# Reshaping an Antibody Interface on a Bacterial Iron Transport Protein

The site considered here posed a mixed chemical problem: a greasy patch lay right beside a cluster of basic side chains, with a flexible, glycine-rich loop along one edge. A binder had to bury nonpolar surface in one place and answer positive charge in another. The target was ferrous iron transport protein A (FeoA) from an Actinomycetota bacterium, and the binder was an antibody Fv, made of a heavy and a light variable domain. Every structure here was modelled and every outcome was predicted from those models; nothing was measured.

Target sequence: MDLSGTVKNTEEIEEKTVNPGDNKNISAHDTDKHENLKIIIPLAHTKQGKKYRIENINGGHCMNLRLNSLGIVPGDIVKVIYQGYGGPMTLAVKGAKIALGRGIAHKIEVSEQNF

Starting design: VH: QVQLVQSGAEVKKPGSSVKVSCKASGYTFTRHDMHWVRQAPGQGLEWIGYILVLPGQAEYNQNFKDKATITADESTNTAYMELSSLRSEDTAFYFCARMELPDDYWGQGTTVTVSS VL: DIQLTQSPSSLSASVGDRVTMSCKSSQSLIQEFFGKNELAWYQQKPGKAPKLLIYWADTLESGVPSRFSGSGSGTDFTLTISSLQPEDIATYYCHQDYSRDTFGGGTKLEIK

Backbone model:
């Protein structure tokens, strides 16, 4: 499932065909907040200072076990402390700061954490 | 099936500029980076830089910071690399590549020839 | 930027020989958190794009013959071909993606 674009981008283009008349259904408005539309991006693309939810770890079984041994699993919230896009990035997760090389940062997929 | 298709060969005069395109298909363009690598005749591989498509941020090899400009157009799934102030030393094959290892996909290469 | 220095620049060997080549990095490439080195090896044959052989210093890419192996950690890395085959004639490059990517200068491998 590809979640290209933000909640407020291309989805708006497709969804705009929903007219106010049919959309006035308050229930339809409530369902627009479903979790299946979250945008999944690599950790390497994240912005400094923002929080993200870990969605997937694509580094293989050993990499997953290493993260699990430190209490880090999908569903955990990370904060991006440093992101320069040209080198290692720094995360805060579960009270620890972790430096990740640029290539490794592509193996962790996250979703933007809405407030 | 990931495909990277580059624009055709270019012959340029010293002092001019060139813009090479790389059209991507078979994957979600905005979730990945696009790299540019050159190889002069008989020489090794030289990494030029990449663009992280979603943030729109480009990063460059120090030797190319004043030579290359890398951009991407999400609406056409196309990355570009522009070389300015061309010199004969810029004569090379230029590749675009998706290098998020072990994912490793290369374009067919574009010859840029700089001669008077 | 991280510099990668490969040696030797060229190498000649016979079919069946064990071949090794070196890559040295100006900075450590080990990702301490995962214990993985962000170092790869590529094979390039004339007129073709490079082909990934090994990533994370020692992980063999799918479809690559098992005679290829990688070793090393931190700053010193080795590519080994356990029994050289005629189709292994190529130039070999190391590559890092810990920071802004770089390639080594290459080792050209020829058959005697």
């Amino acid at each position: 499932m590809d979640l290209s674009g933000t909640v407020k981008n291309t989805e708006e283009i497709e969804e705009k065909t929903v007219n106010p008349g049919d959309n006035k259904n308050i229930s339809a408005h409530d369902t627009d907040k479903h979790e299946n539309l979250k945008i999944i991006i690599p950790l390497a693309h994240t912005k400094q200072g923002k929080k993200y939810r870990i969605e997937n770890i694509n580094g293989g079984h050993c990499m997953n076990l290493r993260l699990n041994s430190l209490g880090i699993v999908p569903g955990d919230i990370v904060k991006v402390i440093y992101q320069g896009y040209g080198g290692p990035m720094t995360l805060a997760v579960k009270g620890a700061k972790i430096a990740l090389g640029r290539g490794i940062a592509h193996k962790i997929e996250v979703s933007e954490q809405n407030f | 099936q990931v495909q990277l298709v580059q624009s055709g060969a270019e012959v340029k005069k010293p002092g001019s500029s060139v813009k090479v395109s790389c059209k991507a298909s078979g994957y979600t363009f905005t979730r990945h980076d696009m790299h540019w690598v050159r190889q002069a005749p008989g020489q090794g591989l030289e990494w030029i830089g990449y663009i992280l498509v979603l943030p729109g941020q480009a990063e460059y090899n120090q030797n190319f910071k004043d030579k290359a400009t890398i951009t991407a157009d999400e609406s056409t799934n196309t990355a570009y690399m522009e070389l300015s102030s061309l010199r004969s030393e810029d004569t090379a094959f230029y590749f675009c590549a998706r290098m998020e290892l072990p994912d490793d996909y290369w374009g067919q290469g574009t010859t840029v020839t700089v001669s008077s | 930027d991280i510099q990668l220095t490969q040696s030797p620049s060229s190498l000649s060997a016979s079919v069946g020989d064990r071949v090794t080549m070196s890559c040295k990095s100006s900075q450590s490439l080990i990702q301490e958190f995962f214990g993985k080195n962000e170092l790869a090896w590529y094979q390039q044959k004339p007129g073709k794009a490079p082909k990934l052989l090994i990533y994370w210093a020692d992980t063999l890419e799918s479809g690559v013959p098992s005679r290829f192996s990688g070793s090393g950690s931190g700053t010193d890395f080795t590519l080994t071909i356990s029994s050289l085959q005629p189709e292994d004639i190529a130039t070999y490059y190391c590559h890092q993606d810990y920071s802004r990517d770089t390639f080594g200068g290459g080792t050209k491998l020829e058959i005697k």

Residues are counted sequentially along each chain shown. The prefixes H: and L: mark the binder's heavy and light chains; residues without a prefix belong to the target. The greasy patch comprised Met63, Leu67, Leu70, Ile98, Leu100 and Ile104. The basic cluster included His45, Arg102, His106 and Lys107, and the loop ran through Tyr85, Gly86, Gly87 and Pro88. At the start, the light chain covered most of the patch and the loop, while the heavy chain faced most of the basic cluster. Each design below was compared with the baseline, meaning the best design up to that point.

## 1. L:F34L + L:K36I

These two CDR-L1 changes were predicted to improve binding, and the design became the baseline. L:Phe34 had packed against Met63, Arg66, Leu67, Leu100 and Ile104. The smaller L:Leu34 kept Arg66, Leu67 and Ile104, and its backbone hydrogen-bonded to Arg66. At the next position but one, both L:Lys36 and L:Ile36 touched Ile104. A nonpolar side chain probably suited that neighbor better than a charged one, but the pair was tested together, so the gain cannot be divided.

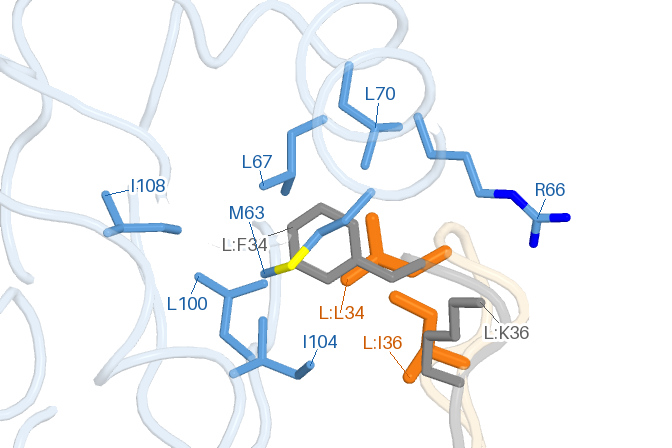
Close-up of L:F34L + L:K36I, with old side chains in gray, new ones in orange and the target's Met63, Arg66, Leu67, Leu70, Leu100, Ile104 and Ile108 in blue. Each close-up shows one of several predicted models, with close polar atoms joined by dashes; the text follows the consensus of the predictions, so the two can differ.

## 2. L:Q31L + L:R100G

This design was strongly disfavored by the calculation, so the baseline stayed. In CDR-L1, L:Gln31 had packed on Leu100 and Ile104 while its side chain hydrogen-bonded to the backbone of Gly101. L:Leu31 gave up that bond and leaned on Pro88 and Leu100. In CDR-L3, L:Gly100 kept the backbone pairing with Gly86 but lost the arginine's packing there. Removing a whole side chain may have cost useful surface, though this design alone could not say which change did the harm.

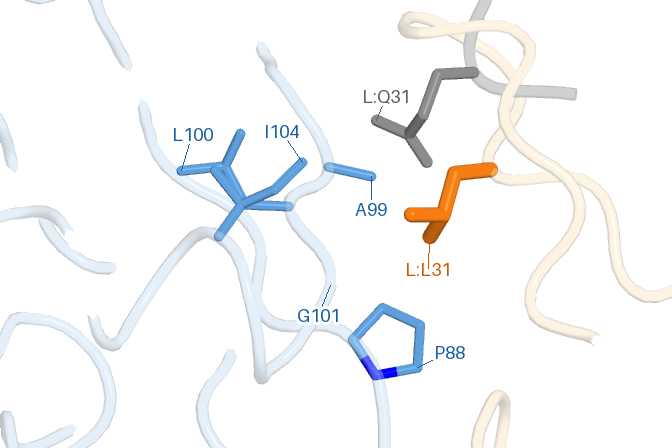
Close-up of L:Q31L near the target's Pro88, Ala99, Leu100, Gly101 and Ile104.

## 3. H:L101D + L:F33Q + L:R100G

The three changes together were predicted to be highly deleterious, and the baseline was kept. In CDR-H3, H:Asp101 retained the backbone hydrogen bond that H:Leu101 had made to Lys107. In CDR-L1, L:Gln33 still packed on Leu70, as L:Phe33 had. L:Gly100 again held its backbone pairing with Gly86 without any side-chain packing. With the direct contacts so well preserved at two of the three positions, the missing arginine side chain was a plausible contributor, but not a proven one.

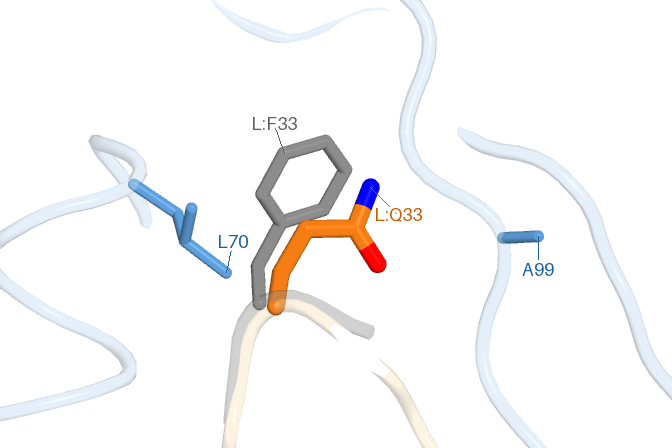
Close-up of L:F33Q beside the target's Leu70 and Ala99.

## 4. H:M99L + L:F33Q + L:Y55V

This combination was predicted to bind better than the baseline and replaced it. H:Met99, in CDR-H3, and L:Tyr55, in the light-chain framework, had no steady contact with the target, and neither did their replacements. L:Gln33 kept its packing on Leu70. Around it the pose shifted: L:Leu34 also reached Leu70, L:Gly35 gained a backbone hydrogen bond to Arg66, and L:Ile36 packed on Arg66. The contacts did not show which change mattered most, only that L:Gln33 could sit in a favorable design.

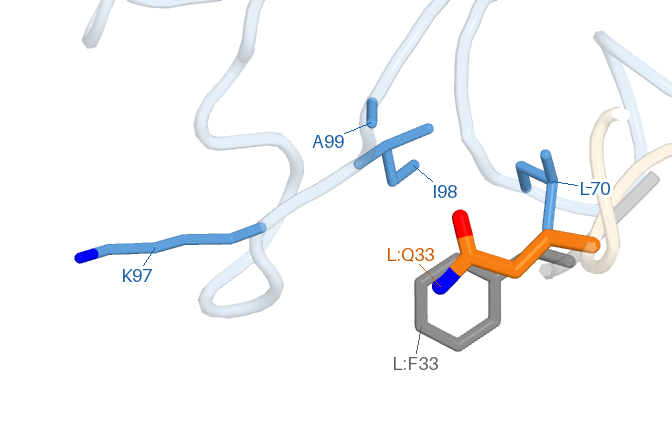
Close-up of L:F33Q beside the target's Leu70, Lys97, Ile98 and Ala99.

## 5. H:D33Q + L:G35D

The calculation rated this pair much worse than the baseline, which therefore stood. H:Asp33, in CDR-H1, had hydrogen-bonded to His45 and His106 and formed a salt bridge with Arg102. H:Gln33 still hydrogen-bonded to Arg102 and His106 but lost His45. In CDR-L1, L:Asp35 gave up the backbone hydrogen bond that L:Gly35 had made to Arg66. A likely reason was the loss of negative charge at H:33, since neutral glutamine cannot form a salt bridge with arginine; the change at L:35 may have added to the damage.

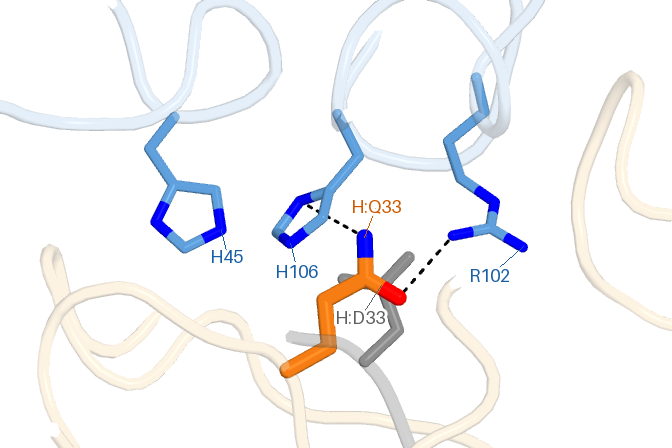
Close-up of H:D33Q near the target's His45, Arg102 and His106.

## 6. H:Q57I + H:E59V + L:Q31E

Taken together, these changes were predicted to be neutral, and the baseline was not replaced. In CDR-H2, H:Ile57 packed on Tyr85 just as H:Gln57 had, and H:Val59 kept the contacts of H:Glu59 with Tyr85 and Gly86. L:Glu31 fared less well locally, losing the packing on Leu100 and Ile104 and the hydrogen bond to Gly101, with only a marginal approach to Ala99. The two heavy-chain positions perhaps tolerated nonpolar side chains because tyrosine offers a broad aromatic surface.

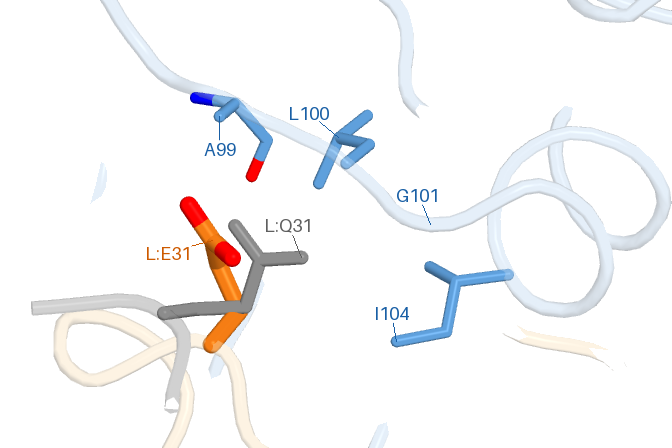
Close-up of L:Q31E near the target's Ala99, Leu100, Gly101 and Ile104.

## 7. H:R31S + H:L101D + L:R100G

This design was predicted to bind far worse, leaving the baseline in place. H:Arg31, in CDR-H1, had packed on Ile40 and hydrogen-bonded through its side chain to that residue's backbone. H:Ser31 managed only marginal contacts, perhaps because it is so much shorter. H:Asp101 again kept the backbone bond to Lys107, and L:Gly100 again kept only its backbone pairing with Gly86. The three effects could not be separated.

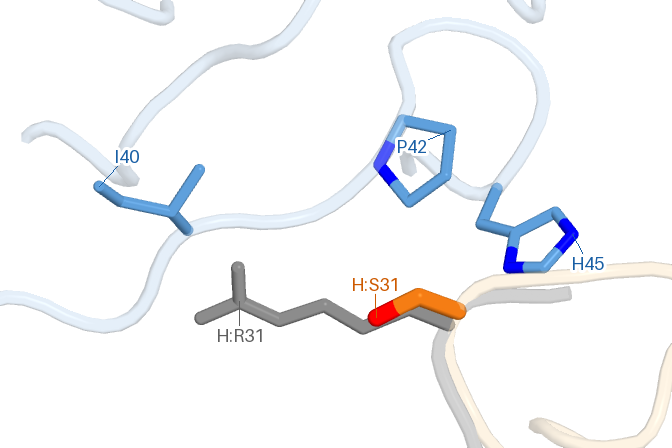
Close-up of H:R31S near the target's Ile40, Pro42 and His45, with the old binder laid onto the new pose.

## 8. H:R31T + L:I36L + L:Y98E

The trio was disfavored by the calculation, and the baseline remained. H:Thr31, like serine a short side chain, lost the packing and hydrogen bond at Ile40. L:Leu36 held on to Met63 but lost Arg66 and Ile104. In CDR-L3, L:Tyr98 had packed on Pro88 and Gly101; L:Glu98 kept Pro88 and the backbone pairing with Arg102 but not Gly101. Each position thus lost some contact, a reasonable if unspecific explanation.

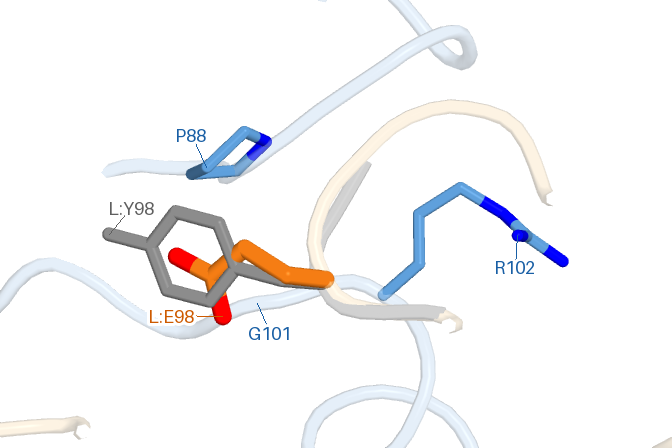
Close-up of L:Y98E near the target's Pro88, Gly101 and Arg102.

## 9. H:P55T + L:Q31I + L:Q33F

These changes were predicted to impair binding, so the baseline carried on. L:Phe33 spread over Leu67, Leu70, Ile98 and Leu100, more greasy surface than L:Gln33 had touched. L:Ile31 kept Leu100 and Ile104 but lost the hydrogen bond to Gly101. In CDR-H2, H:Thr55 lost the proline's packing on His45 and Tyr85, and nearby H:Tyr50 no longer hydrogen-bonded to Arg102. The added greasy contact evidently did not outweigh the losses elsewhere, whichever change caused them.

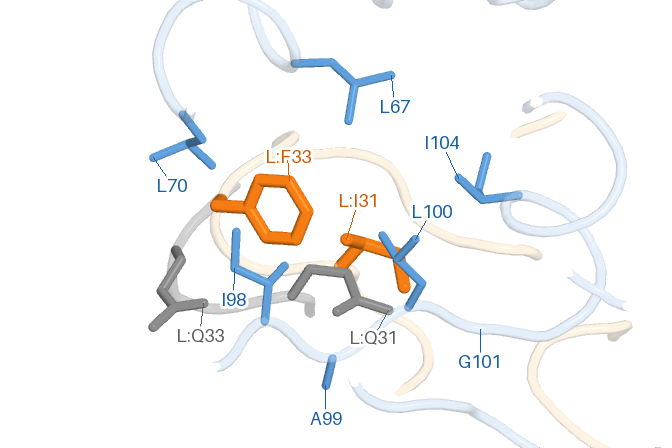
Close-up of L:Q33F + L:Q31I near the target's Leu67, Leu70, Ile98, Ala99, Leu100, Gly101 and Ile104.

## 10. H:R31S + H:P55I + L:R100G

The result was computed to be very unfavorable, and the baseline did not change. H:Ser31 once more lost the contacts with Ile40. H:Ile55 kept Tyr85 but not His45, and L:Gly100 kept its backbone pairing with Gly86 without the arginine's packing. Two long, charged side chains had been cut short at once, which probably thinned the interface at both ends.

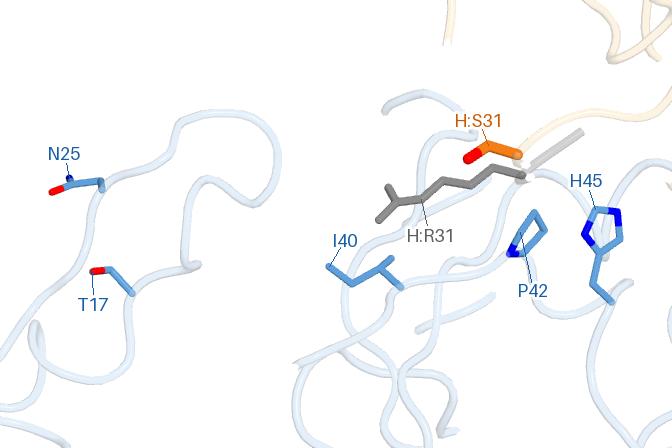
Close-up of H:R31S near the target's Thr17, Asn25, Ile40, Pro42 and His45.

## 11. H:D103A + L:I36V

No real difference was predicted between this design and the baseline, which was retained. H:Asp103, in CDR-H3, had formed a salt bridge with Lys107, and H:Ala103 had no steady target contact. L:Val36 kept Met63 and Ile104 but released Arg66. Valine's similarity to isoleucine may explain its easy acceptance. Why losing the salt bridge carried no visible penalty was not clear from the contacts.

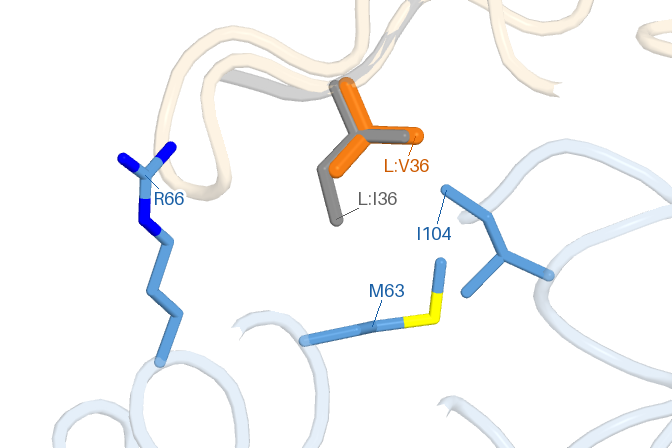
Close-up of L:I36V near the target's Met63, Arg66 and Ile104.

## 12. H:H32Y + L:S99N

This pair was predicted to be severely deleterious; the baseline was unchanged. H:His32, in CDR-H1, had only grazed His45, and H:Tyr32 only grazed His106. In CDR-L3, L:Ser99 had used its side chain to hydrogen-bond to the backbone of Gly86 and its own backbone to reach Arg102. L:Asn99 packed on Gly87 and Pro88 instead. Those same serine bonds had vanished in the neutral sixth design, so their loss alone did not explain so large a drop.

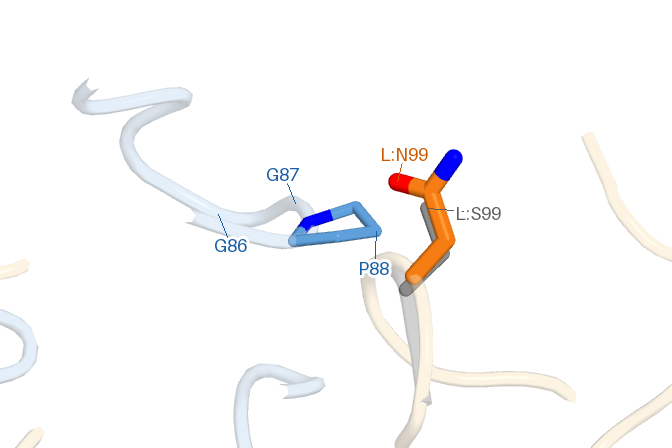
Close-up of L:S99N near the target's Gly86, Gly87 and Pro88.

## 13. H:L52P + L:Q31L

Here the calculation favored the new design, which became the baseline. In CDR-H2, H:Pro52 kept His45 and lost Tyr85. L:Leu31 traded the hydrogen bond to Gly101 for packing on Pro88, Ala99 and Leu100, a sensible match of nonpolar surfaces. H:Arg31 gained a salt bridge with Glu109 and a backbone hydrogen bond to His106, while H:Tyr50 lost its hydrogen bonds to Tyr85 and Arg102. L:Q31L had also appeared in the poor second design, so its benefit may depend on its partners.

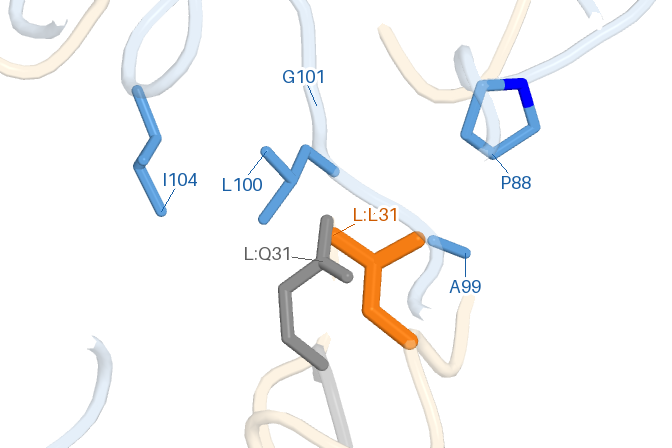
Close-up of L:Q31L near the target's Pro88, Ala99, Leu100, Gly101 and Ile104.

## 14. H:P52L + L:L31S + L:R100S

This design was predicted to bind worse, and the baseline held. H:Leu52 still packed on His45. L:Ser31 swapped its nonpolar packing for side-chain hydrogen bonds to the backbones of Ala99 and Gly101. L:Ser100 lost the arginine's packing on Tyr85 but gained backbone hydrogen bonds to Gly86 and Arg102. Small, polar serine probably covered the nonpolar surface near L:31 less well, though H:Arg31 also lost its contacts with Ile40.

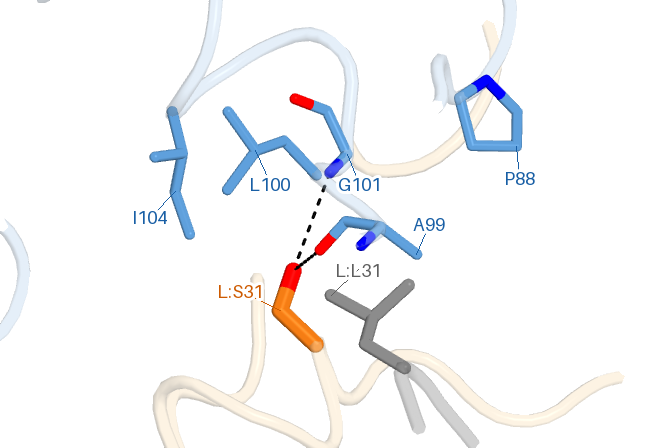
Close-up of L:L31S near the target's Pro88, Ala99, Leu100, Gly101 and Ile104.

## 15. H:D33Q + H:H35E

The calculation strongly disfavored these two CDR-H1 changes, and the baseline survived. H:Asp33 had hydrogen-bonded to His45 and His106; H:Gln33 bonded to Arg102 and His106 instead. H:Glu35 formed a new salt bridge with Arg102, but L:Asp97 lost its own. Moving the negative charge from H:33 to H:35 was apparently no substitute for having it beside the two histidines.

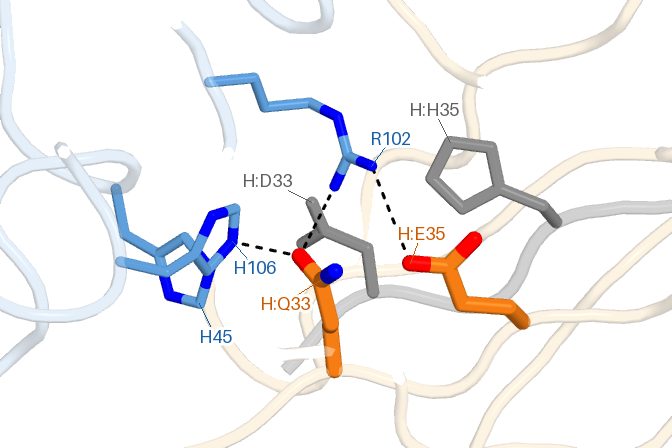
Close-up of H:D33Q + H:H35E near the target's His45, Arg102 and His106.

## The best design and what this target wants

The best design overall was the thirteenth, predicted to bind far better than the starting design. It carried H:L52P + H:M99L + L:Q31L + L:F33Q + L:F34L + L:K36I + L:Y55V.

Final design: VH: QVQLVQSGAEVKKPGSSVKVSCKASGYTFTRHDMHWVRQAPGQGLEWIGYIPVLPGQAEYNQNFKDKATITADESTNTAYMELSSLRSEDTAFYFCARLELPDDYWGQGTTVTVSS VL: DIQLTQSPSSLSASVGDRVTMSCKSSQSLILEQLGINELAWYQQKPGKAPKLLIVWADTLESGVPSRFSGSGSGTDFTLTISSLQPEDIATYYCHQDYSRDTFGGGTKLEIK

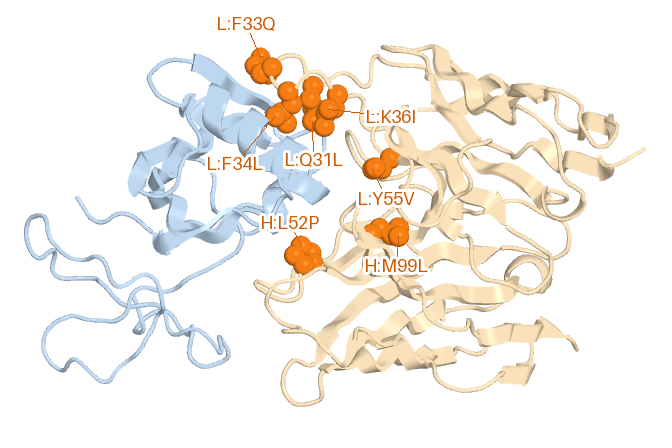
The whole final complex, with the target in pale blue, the binder in pale orange and the side chains that differ from the start as orange spheres.

The predictions favored an acid at H:33, facing His45 and His106: glutamine there accompanied a large loss both times. They also favored a long, basic side chain at H:31, which in the final model reached Ile40, Pro42 and Glu109. Serine and threonine appeared there only in losing designs, always with other changes.

On the light chain, the greasy patch accepted leucine at L:34 and isoleucine at L:36, with valine at L:36 apparently neutral. Leucine at L:31 suited the final design, but its value depended on context. L:33 did not need an aromatic ring: glutamine served in the final model, packing on Leu70 and Ile98 and hydrogen-bonding to the backbones of Lys97 and Ala99.

The clearest warning concerned L:Arg100. Glycine there featured in four large losses and serine in a smaller one, though never alone, so keeping arginine is the cautious choice. Proline at H:55 also deserves keeping, since both replacements came in losing designs. H:57, H:59 and H:103 looked more forgiving. Overall, the predictions favored matching charge at the basic cluster and nonpolar bulk at the patch, without trimming the long side chains at the edges.